# Working Through a Nanobody Interface on the FeoA Domain Protein

The target is the FeoA domain protein from Clostridium baratii.

Target sequence: MELINLKPGEHGIIDSIKGDSKLTKRLLALGCIEGTEIIMKMAAPLGDPLIINFRGFDLAIRKKDAKNIILLA

Starting template, a nanobody numbered sequentially along the chain: QVQLQESGGGLVQAGGSLRLSCAASGSTFTLLEAGWYRQAPGKEREFVAAIRDDGSIKYADSVKGRFTISRDNAKNTVYLQMNSLKPEDTAVYYCAVITLSDLMMLYWGQGTQVTVSS

This is the structural model for those sequences.
Amino acid sequence: MELINLKPGEHGIIDSIKGDSKLTKRLLALGCIEGTEIIMKMAAPLGDPLIINFRGFDLAIRKKDAKNIILLA
Amino acid sequence: QVQLQESGGGLVQAGGSLRLSCAASGSTFTLLEAGWYRQAPGKEREFVAAIRDDGSIKYADSVKGRFTISRDNAKNTVYLQMNSLKPEDTAVYYCAVITLSDLMMLYWGQGTQVTVSS
């Protein structure tokens, strides 16, 4: 299940993060990895980026990057 | 870290006007998107208006034609001009910004009360 399929208020647990982008490396440095719980908060009003909460941080992730974040079913 | 300072709220009679301001400050960042949300008692927070760094603007249908969002990039400040206010506009108004430094982050203001009396 991809992160982009979560609706506002829903949560998921990260199964894997695909790719080797700048974002992937920064997420790893923050401890946003396999087994991390995230909450889908909202999409920005113009539809992109998505806002997720991770341990109290409201992180914005563009939809193109969110496709690389896979959640446990 | 980015801090938001909201101002301009208050009590106003129906048909009146208020101008809200939200100044973003902190470490070096780019302000990518800024907007206003509101929450009336017993209701969920709802979108009001947003403006991007490329000039794109969106309004909620309930405020189109009455509210105007603008930004001053030199001051990292976003404004909401609220005209023709109605009692149903009564709410706490929250500034929200998306900034870019190392990561894209959303920050919320503390909120400013707007009360429109009939």
């Amino acid at each position: 299940m991809e992160l982009i399929n979560l609706k506002p208020g829903e949560h998921g647990i990260i199964d894997s993060i695909k790719g080797d982008s700048k974002l992937t490396k920064r997420l790893l440095a923050l401890g946003c990895i396999e087994g991390t719980e995230i909450i889908m908060k909202m999409a920005a009003p113009l539809g992109d980026p998505l806002i997720i909460n991770f341990r109290g941080f409201d992180l914005a992730i563009r939809k193109k990057d969110a496709k690389n974040i896979i959640l446990l079913a | 870290q980015v801090q938001l300072q909201e101002s301009g709220g208050g009590l106003v009679q129906a048909g009146g006007s208020l101008r809200l301001s939200c100044a973003a400050s902190g470490s070096t960042f780019t302000l990518l998107e800024a907007g206003w949300y509101r929450q009336a008692p017993g209701k969920e927070r709802e979108f009001v208006a947003a403006i991007r760094d490329d000039g794109s603007i969106k309004y909620a249908d309930s405020v189109k034609g009455r509210f105007t969002i603008s930004r001053d990039n030199a001051k990292n400040t976003v404004y909401l001009q609220m005209n023709s206010l109605k009692p149903e506009d009564t709410a706490v108004y929250y500034c929200a910004v998306i900034t870019l430094s190392d990561l894209m982050m959303l920050y919320w203001g503390q909120g400013t009360q707007v009360t429109v009396s009939s």

Structures and outcomes here are all computed, not measured, so read every statement about binding as a prediction.

## CDR3, with CDR2 and CDR1 beside it

Problem: Four replacements arrive together: Arg52 to Leu in CDR2, and Asp102 to Asn, Leu103 to Ile and Leu106 to Ile in CDR3. Does this variant hold up against the template?

Solution: The modelled interface deteriorates, and the template stays. In the template, Arg52 rests on the target's Leu46 and its side chain hydrogen-bonds to the backbone of target Asp48. Asp102 lies against target Arg26, Leu103 against Arg26, Leu30 and Leu59, and Leu106 against Ile51 and Asp58. The variant's own contacts cannot be read reliably. One likely cost is at position 52, where a leucine side chain cannot hydrogen-bond, but the four effects cannot be separated.

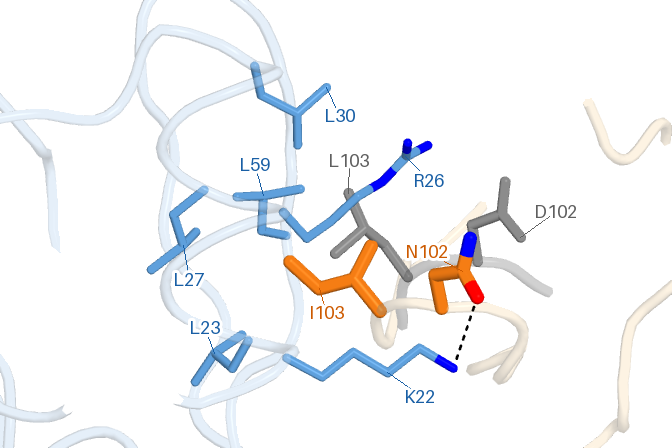
Asp102 to Asn and Leu103 to Ile, with the old side chains in gray, the new ones in orange and target residues, including Arg26, Leu30 and Leu59, in blue. The close-ups each come from a single predicted structure, whose polar contacts are dashed; the description keeps to bonds found in a majority of the models.

Problem: Thr28, in CDR1, becomes Ser. What does this small replacement do?

Solution: The variant is superior by the score and becomes the template. Position 28 has no steady contact with the target before or after, so the contacts do not explain the gain.

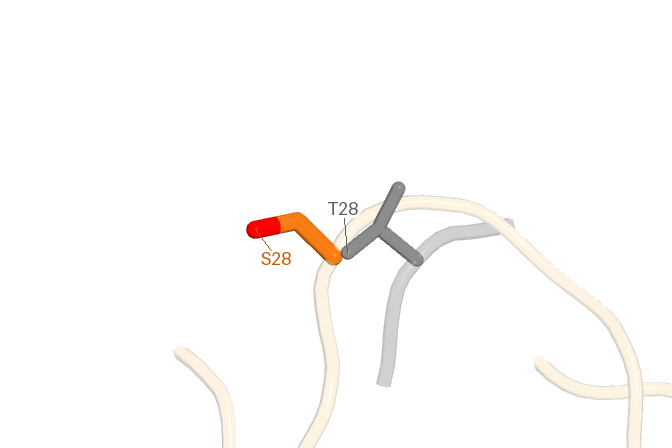
Thr28 to Ser in CDR1, with no target residue close enough to be drawn.

Problem: Asp102 to Thr is tried alone in CDR3. Can a small polar residue stand in for an acidic one?

Solution: By the score this variant is inferior, and it is set aside. Asp102 forms a salt bridge with target Arg26 and lies against it. Thr102 still touches Arg26, and its backbone hydrogen-bonds to that residue, but the salt bridge is gone. Losing the negative charge beside a positive arginine, with little new surface in return, probably accounts for the drop.

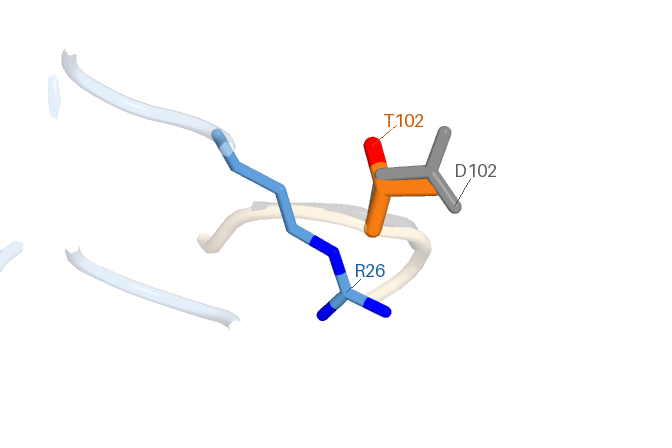
Asp102 to Thr beside target Arg26.

## CDR3 along the target's strands

Problem: The next variant combines Glu33 to Asn in CDR1, Lys58 to Met in CDR2, and Leu103 to Thr and Met105 to Leu in CDR3. How does the set fare?

Solution: The modelled interface deteriorates sharply, so the template is unchanged. Glu33 had only marginal contact with the target, around Ala44 to Asp48. Lys58 had more to lose: its side chain hydrogen-bonds to the backbone of target Pro45 and covers Pro45 and Leu46. Leu103 sits on Arg26, Leu30 and Leu59, and Met105 on Phe57 and Leu59. The new placements are too uncertain to interpret. Methionine cannot replace lysine's charged hydrogen bond, which may contribute, though no single replacement can be blamed.

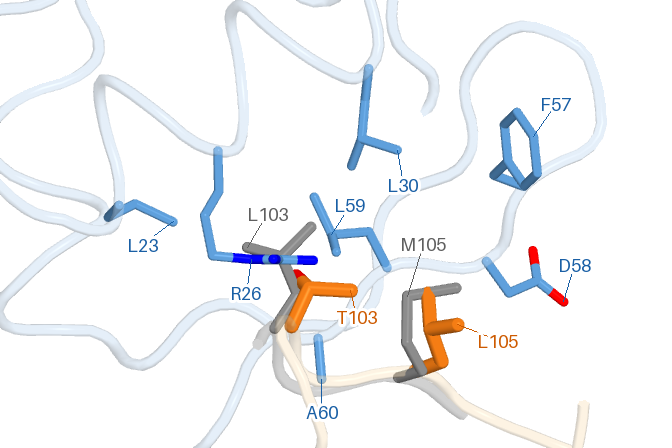
Leu103 to Thr and Met105 to Leu, near target Arg26, Leu30, Phe57 and Leu59.

Problem: Leu106 to Ile, in CDR3, is now tested alone. Does it matter which of these two similar side chains is present?

Solution: It does, because the variant is inferior by the score and is not kept. Both residues rest on target Ile51 and Asp58, but the backbone-to-backbone hydrogen bond with Asp58 disappears with Ile106. Since size and polarity barely change, that lost bond is the likeliest reason.

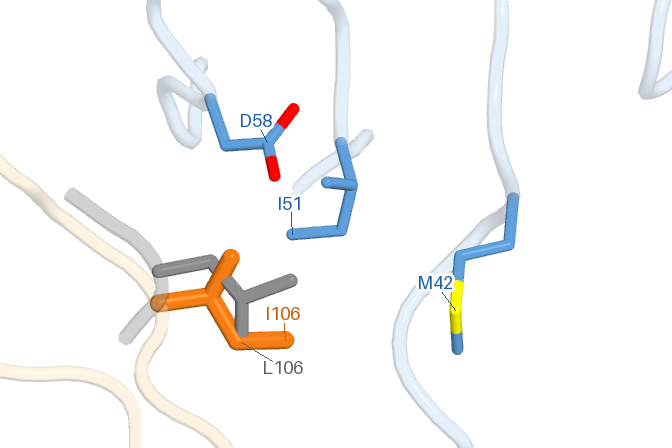
Leu106 to Ile, with target Met42, Ile51 and Asp58.

Problem: The same position now receives an aromatic residue, Leu106 to Phe. What follows?

Solution: The modelled interface improves greatly, and this variant becomes the template. Phe106 keeps the contacts with target Ile51 and Asp58 and the backbone bond to Asp58, and it adds Met42. Nearby, Ile98 gains Ile51, and the backbone of Asp102 now hydrogen-bonds to Arg26. The larger hydrophobic ring probably covers more of the target's nonpolar surface.

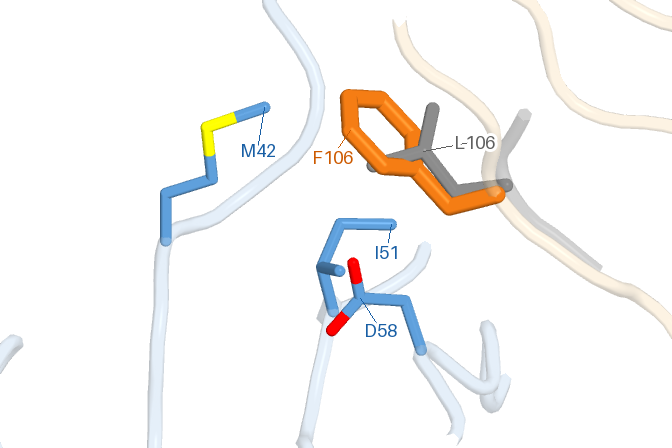
Leu106 to Phe, with target Met42, Ile51 and Asp58.

## CDR2 at the Pro45 loop, and CDR3 around it

Problem: Four replacements come at once: Glu33 to Val in CDR1, Ser56 to Gly and Lys58 to Arg in CDR2, and Ile98 to Phe in CDR3. Can the template absorb them?

Solution: Apparently not: the variant is far inferior by the score, and the template stands. Ser56 had rested on target Leu46, Lys58 had bonded to the backbone of Pro45 while covering Pro45 and Leu46, and Ile98 had sat on Pro49 and Ile51. Glu33 had little contact to lose. No dependable new contacts can be read, so the cause stays open.

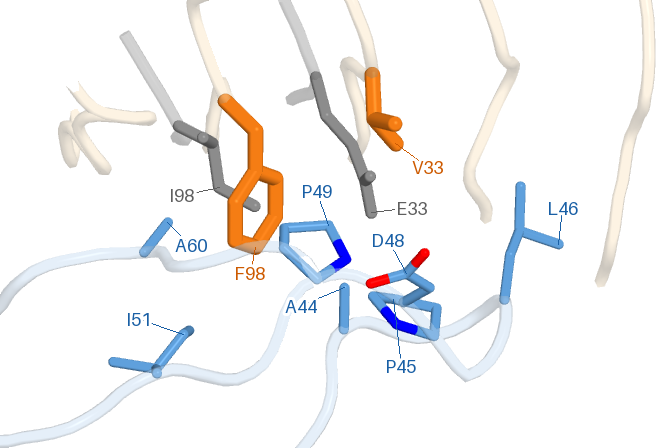
Glu33 to Val and Ile98 to Phe, near target Pro45, Leu46, Pro49 and Ile51.

Problem: This variant takes Leu32 to Phe in CDR1, with Leu103 to Val, Met105 to Val and Phe106 to Leu in CDR3. Does the exchange pay?

Solution: The modelled interface deteriorates sharply, and the template is retained. Phe32 gains target Pro49, where Leu32 had no steady contact. Against that, Val103 keeps Arg26 but loses Leu30 and Leu59, Val105 has only slight contact with Asp58, Leu59 and Ala60, and Leu106 gives up Met42. Ile98 also loses Ile51. The three smaller CDR3 side chains probably leave less hydrophobic cover, but their shares are unknown.

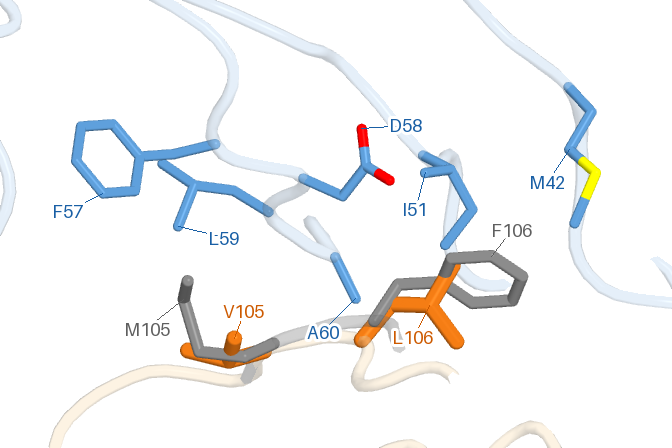
Met105 to Val and Phe106 to Leu, near target Met42, Ile51, Phe57 and Leu59.

Problem: Asp102 to Val and Met104 to Trp change CDR3 together. Do two more hydrophobic side chains help?

Solution: They do not; the variant is far inferior by the score and goes no further. Val102 lies against target Arg26 but loses the backbone hydrogen bond to it. Trp104 keeps all of Met104's contacts, with Pro49, Ala60 and Arg62, including the backbone pairing with Ala60. Elsewhere, Lys58 loses Pro45 and Ile98 loses Ile51. These losses do not clearly explain so large a fall.

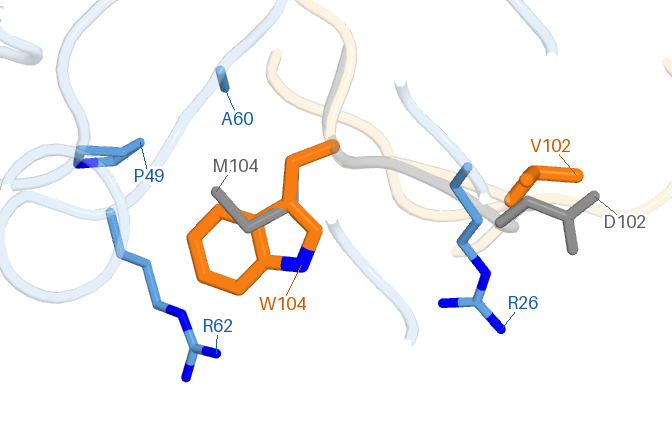
Asp102 to Val and Met104 to Trp, near target Arg26, Pro49, Ala60 and Arg62.

Problem: Ser56 to Gln lengthens one polar side chain in CDR2. Is the extra length useful?

Solution: The score is essentially level, so the template does not change. Gln56 has weaker contact with target Leu46 than Ser56 had, and Arg52 loses its side-chain hydrogen bond to the backbone of Asp48. The flat result suggests that these contacts carry little weight here.

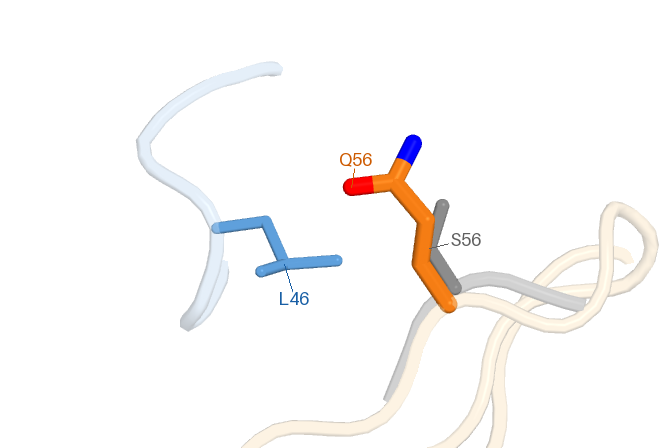
Ser56 to Gln beside target Leu46.

## The Arg26 helix and the Pro45 loop

Problem: In CDR3, Asp102 to Phe is paired with Leu103 to Val. One side chain grows and its neighbor shrinks; what is the balance?

Solution: The modelled interface improves, and the pair is carried forward. Phe102 keeps the backbone hydrogen bond to target Arg26 and now covers Arg26, Ala29 and Leu30. Val103 retains only Leu30, while Met105 gains Asp58. The broad aromatic surface of Phe102 probably outweighs what the smaller valine gives up, though the two were not tested apart.

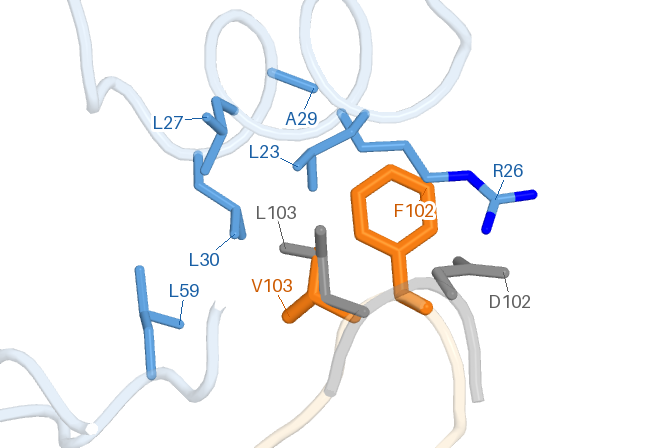
Asp102 to Phe and Leu103 to Val, near target Arg26, Ala29 and Leu30.

Problem: Ala50 to Met and Ser56 to Ile in CDR2 join Ser101 to Ala and Met105 to Tyr in CDR3. What does this broader variant achieve?

Solution: It is superior by the score and becomes the template. Met50 extends Ala50's contact with target Pro45 to Leu46. Ile56 and Ala101 keep the marginal contacts of their predecessors, with Leu46 and Arg26. Tyr105 holds Phe57 and Leu59 but drops Asp58. Ile98 gains Ala60, whereas Arg52 loses both its cover of Leu46 and its bond to Asp48, and Met104 loses Pro49. Added hydrophobic surface at position 50 may help, but the credit cannot be divided.

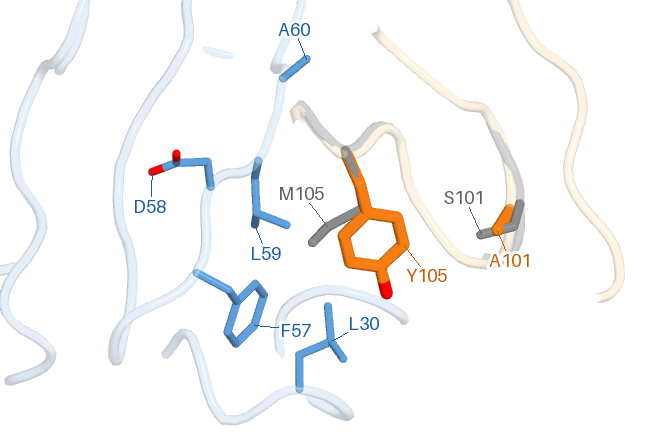
Ser101 to Ala and Met105 to Tyr, near target Phe57, Asp58 and Leu59.

Problem: Lys58 to Arg, in CDR2, is now made alone. Are the two basic residues interchangeable?

Solution: Nearly so by the score, which hardly moves, and the template keeps Lys58. Arg58 loses the side-chain bond to the backbone of target Pro45 and its cover of that residue, but stays on Leu46. Arg52 regains Leu46. The shared positive charge and similar length may be why the exchange is tolerated.

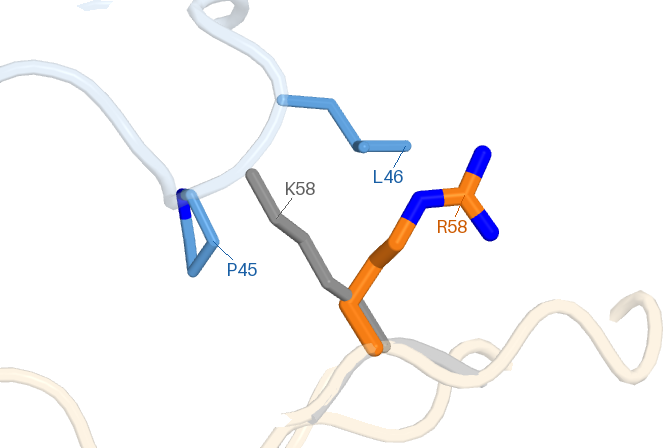
Lys58 to Arg, with target Pro45 and Leu46.

Problem: Phe102 to Tyr, in CDR3, adds a hydroxyl group. Does it change anything?

Solution: The variant matches the template, which remains in place. Both residues cover target Arg26, Ala29 and Leu30, and both make the backbone hydrogen bond to Arg26. The aromatic ring seems to be what counts, since the hydroxyl brings no new contact.

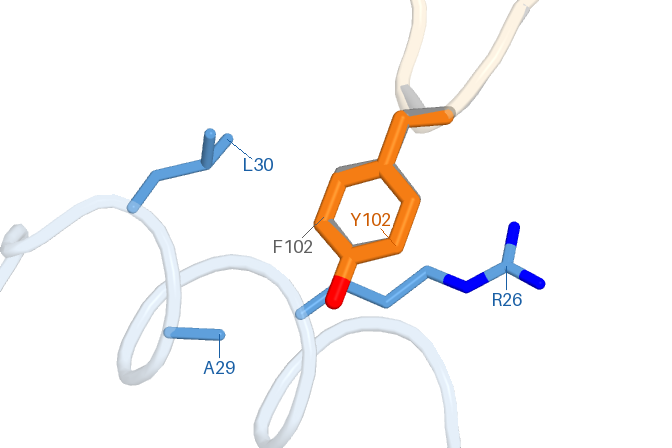
Phe102 to Tyr, with target Arg26, Ala29 and Leu30.

Problem: Met50 to Tyr in CDR2 is combined with Ile98 to Val, Phe102 to Tyr and Phe106 to His in CDR3. Where does the variant land?

Solution: It lands level with the template, which is kept. Tyr50 still covers target Pro45 and Leu46. Val98 loses Pro49, Tyr102 loses Ala29, and His106 loses Met42 but keeps Ile51, Asp58 and the backbone bond. Val103 gains Leu59. Small gains and losses may cancel, so none of these four can be judged alone.

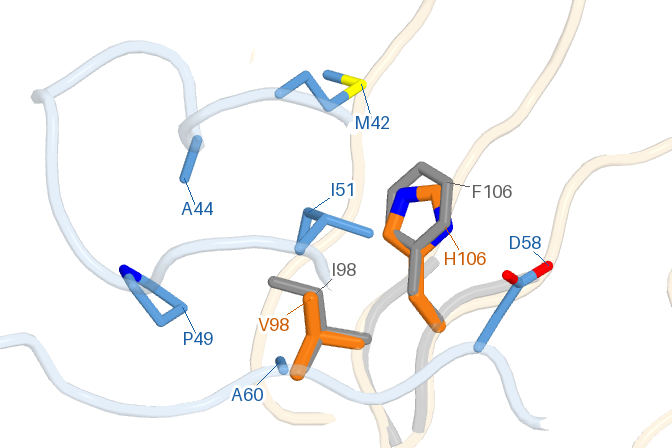
Ile98 to Val and Phe106 to His, near target Met42, Pro49, Ile51 and Ala60.

## From Leu30 across to Ile51

Problem: Arg52 to Thr in CDR2 accompanies Val103 to Ser in CDR3. Can both positions be small and polar?

Solution: The modelled interface deteriorates, and the template stays. Thr52 has the same slight contact with target Leu46 as Arg52. Ser103 loses Arg26 and has only faint contact with Leu30 and Leu59. A polar serine probably suits this nonpolar patch less well than valine, though the loss of arginine's charge may also matter.

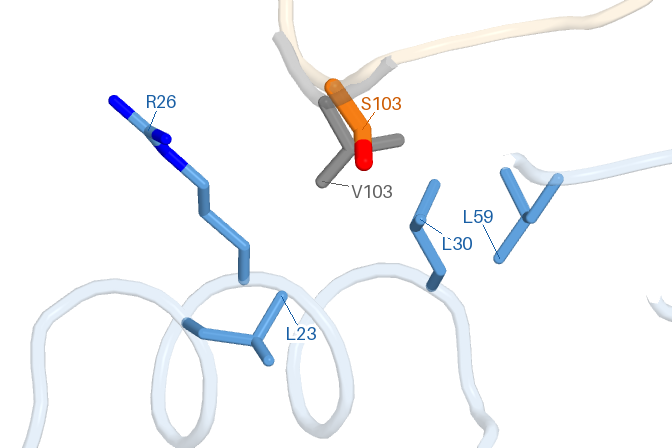
Val103 to Ser, near target Arg26, Leu30 and Leu59.

Problem: Two CDR3 replacements, Ala101 to Val and Phe106 to Leu, are made together. How much do they matter?

Solution: A great deal: the variant is far inferior by the score and is dropped. Val101 loses Ala101's marginal contact with target Arg26. Leu106 keeps Ile51 and the backbone bond to Asp58, but no longer covers Met42 or Asp58. Ile98 also loses Ala60. The smaller side chain at 106 is a likely contributor.

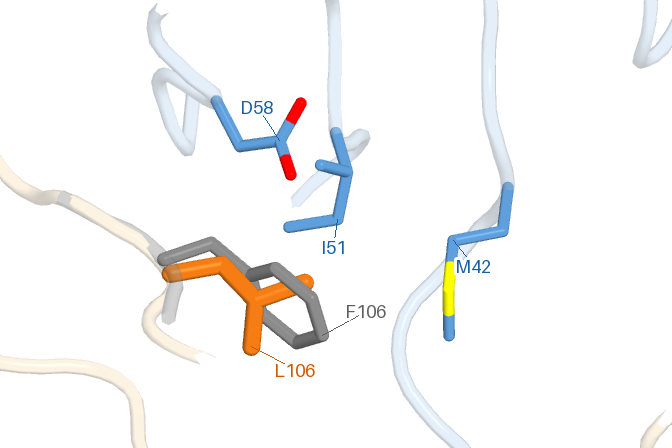
Phe106 to Leu in the variant with Val101, near target Met42, Ile51 and Asp58.

Problem: The last variant joins Met50 to Ala in CDR2 with Leu100 to Tyr, Ala101 to Ser and Phe106 to Leu in CDR3. Does a new polar group compensate for the smaller side chains?

Solution: The modelled interface deteriorates sharply, so the template survives. Tyr100 gains a hydrogen bond to target Arg26, and Arg52 regains Leu46. However, Ala50 keeps only Pro45, Leu106 loses its cover of Met42 and Asp58, and Ile98 loses Ala60. Ser101 changes nothing visible. Lost hydrophobic cover probably outweighs the new bond.

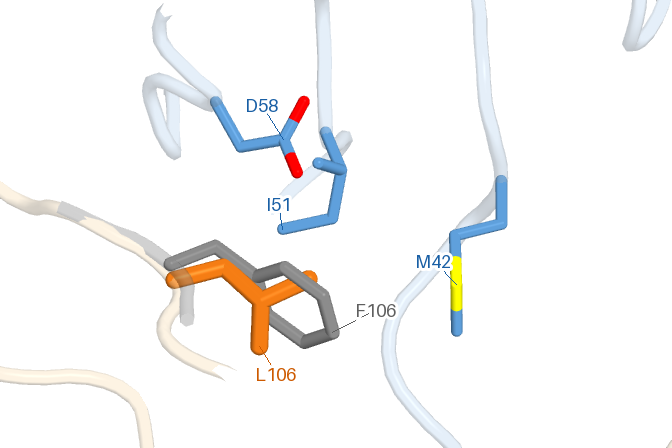
Phe106 to Leu in the variant with Ala50, Tyr100 and Ser101, near target Met42, Ile51 and Asp58.

## The complex as a whole

The overall best is the template set by the variant with Met50, Ile56, Ala101 and Tyr105. It also carries Ser28, Phe102, Val103 and Phe106, and is far superior to the start by the score. Whether it really binds is unknown.

Final sequence: QVQLQESGGGLVQAGGSLRLSCAASGSSFTLLEAGWYRQAPGKEREFVAMIRDDGIIKYADSVKGRFTISRDNAKNTVYLQMNSLKPEDTAVYYCAVITLAFVMYFYWGQGTQVTVSS

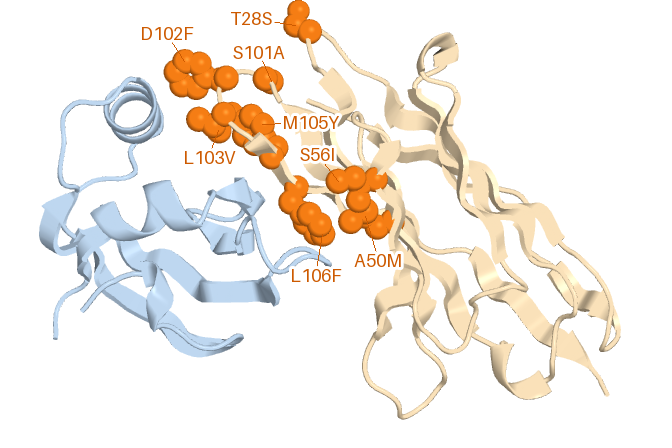
The whole final complex, with the target in pale blue, the binder in pale orange and the side chains that differ from the start as orange spheres.

## What this target wants from a binder

The predictions favor a hydrophobic CDR3 that also keeps its backbone hydrogen bonds to the target. Position 106 gives the clearest lesson: Phe alone beats Leu, and Ile alone falls below Leu. It should cover target Met42, Ile51 and Asp58. His is tolerated in one mixed variant.

Position 102 favors an aromatic residue over target Arg26, Ala29 and Leu30. Phe and Tyr perform alike, although Phe first enters alongside Val103. Thr is worse than the original Asp. Position 103 appears to need a nonpolar residue facing Leu30: Val works beside Phe102, while Thr and Ser appear only in losing mixtures. At 105, Tyr over Phe57 and Leu59 belongs to a winning set, but its own share is unknown.

In CDR2, a larger nonpolar residue at 50, over Pro45 and Leu46, looks favorable, again only from combinations. Position 58 accepts Lys or Arg, so a long basic side chain is the safer choice. Arg52 is worth keeping with less certainty, since both of its replacements came in losing mixtures.

What to avoid is shrinking Phe106, breaking its backbone pairing with Asp58, or trading Asp102 for a small residue that is neither charged nor aromatic. Ser28 is a reminder that a predicted gain can come without any visible contact.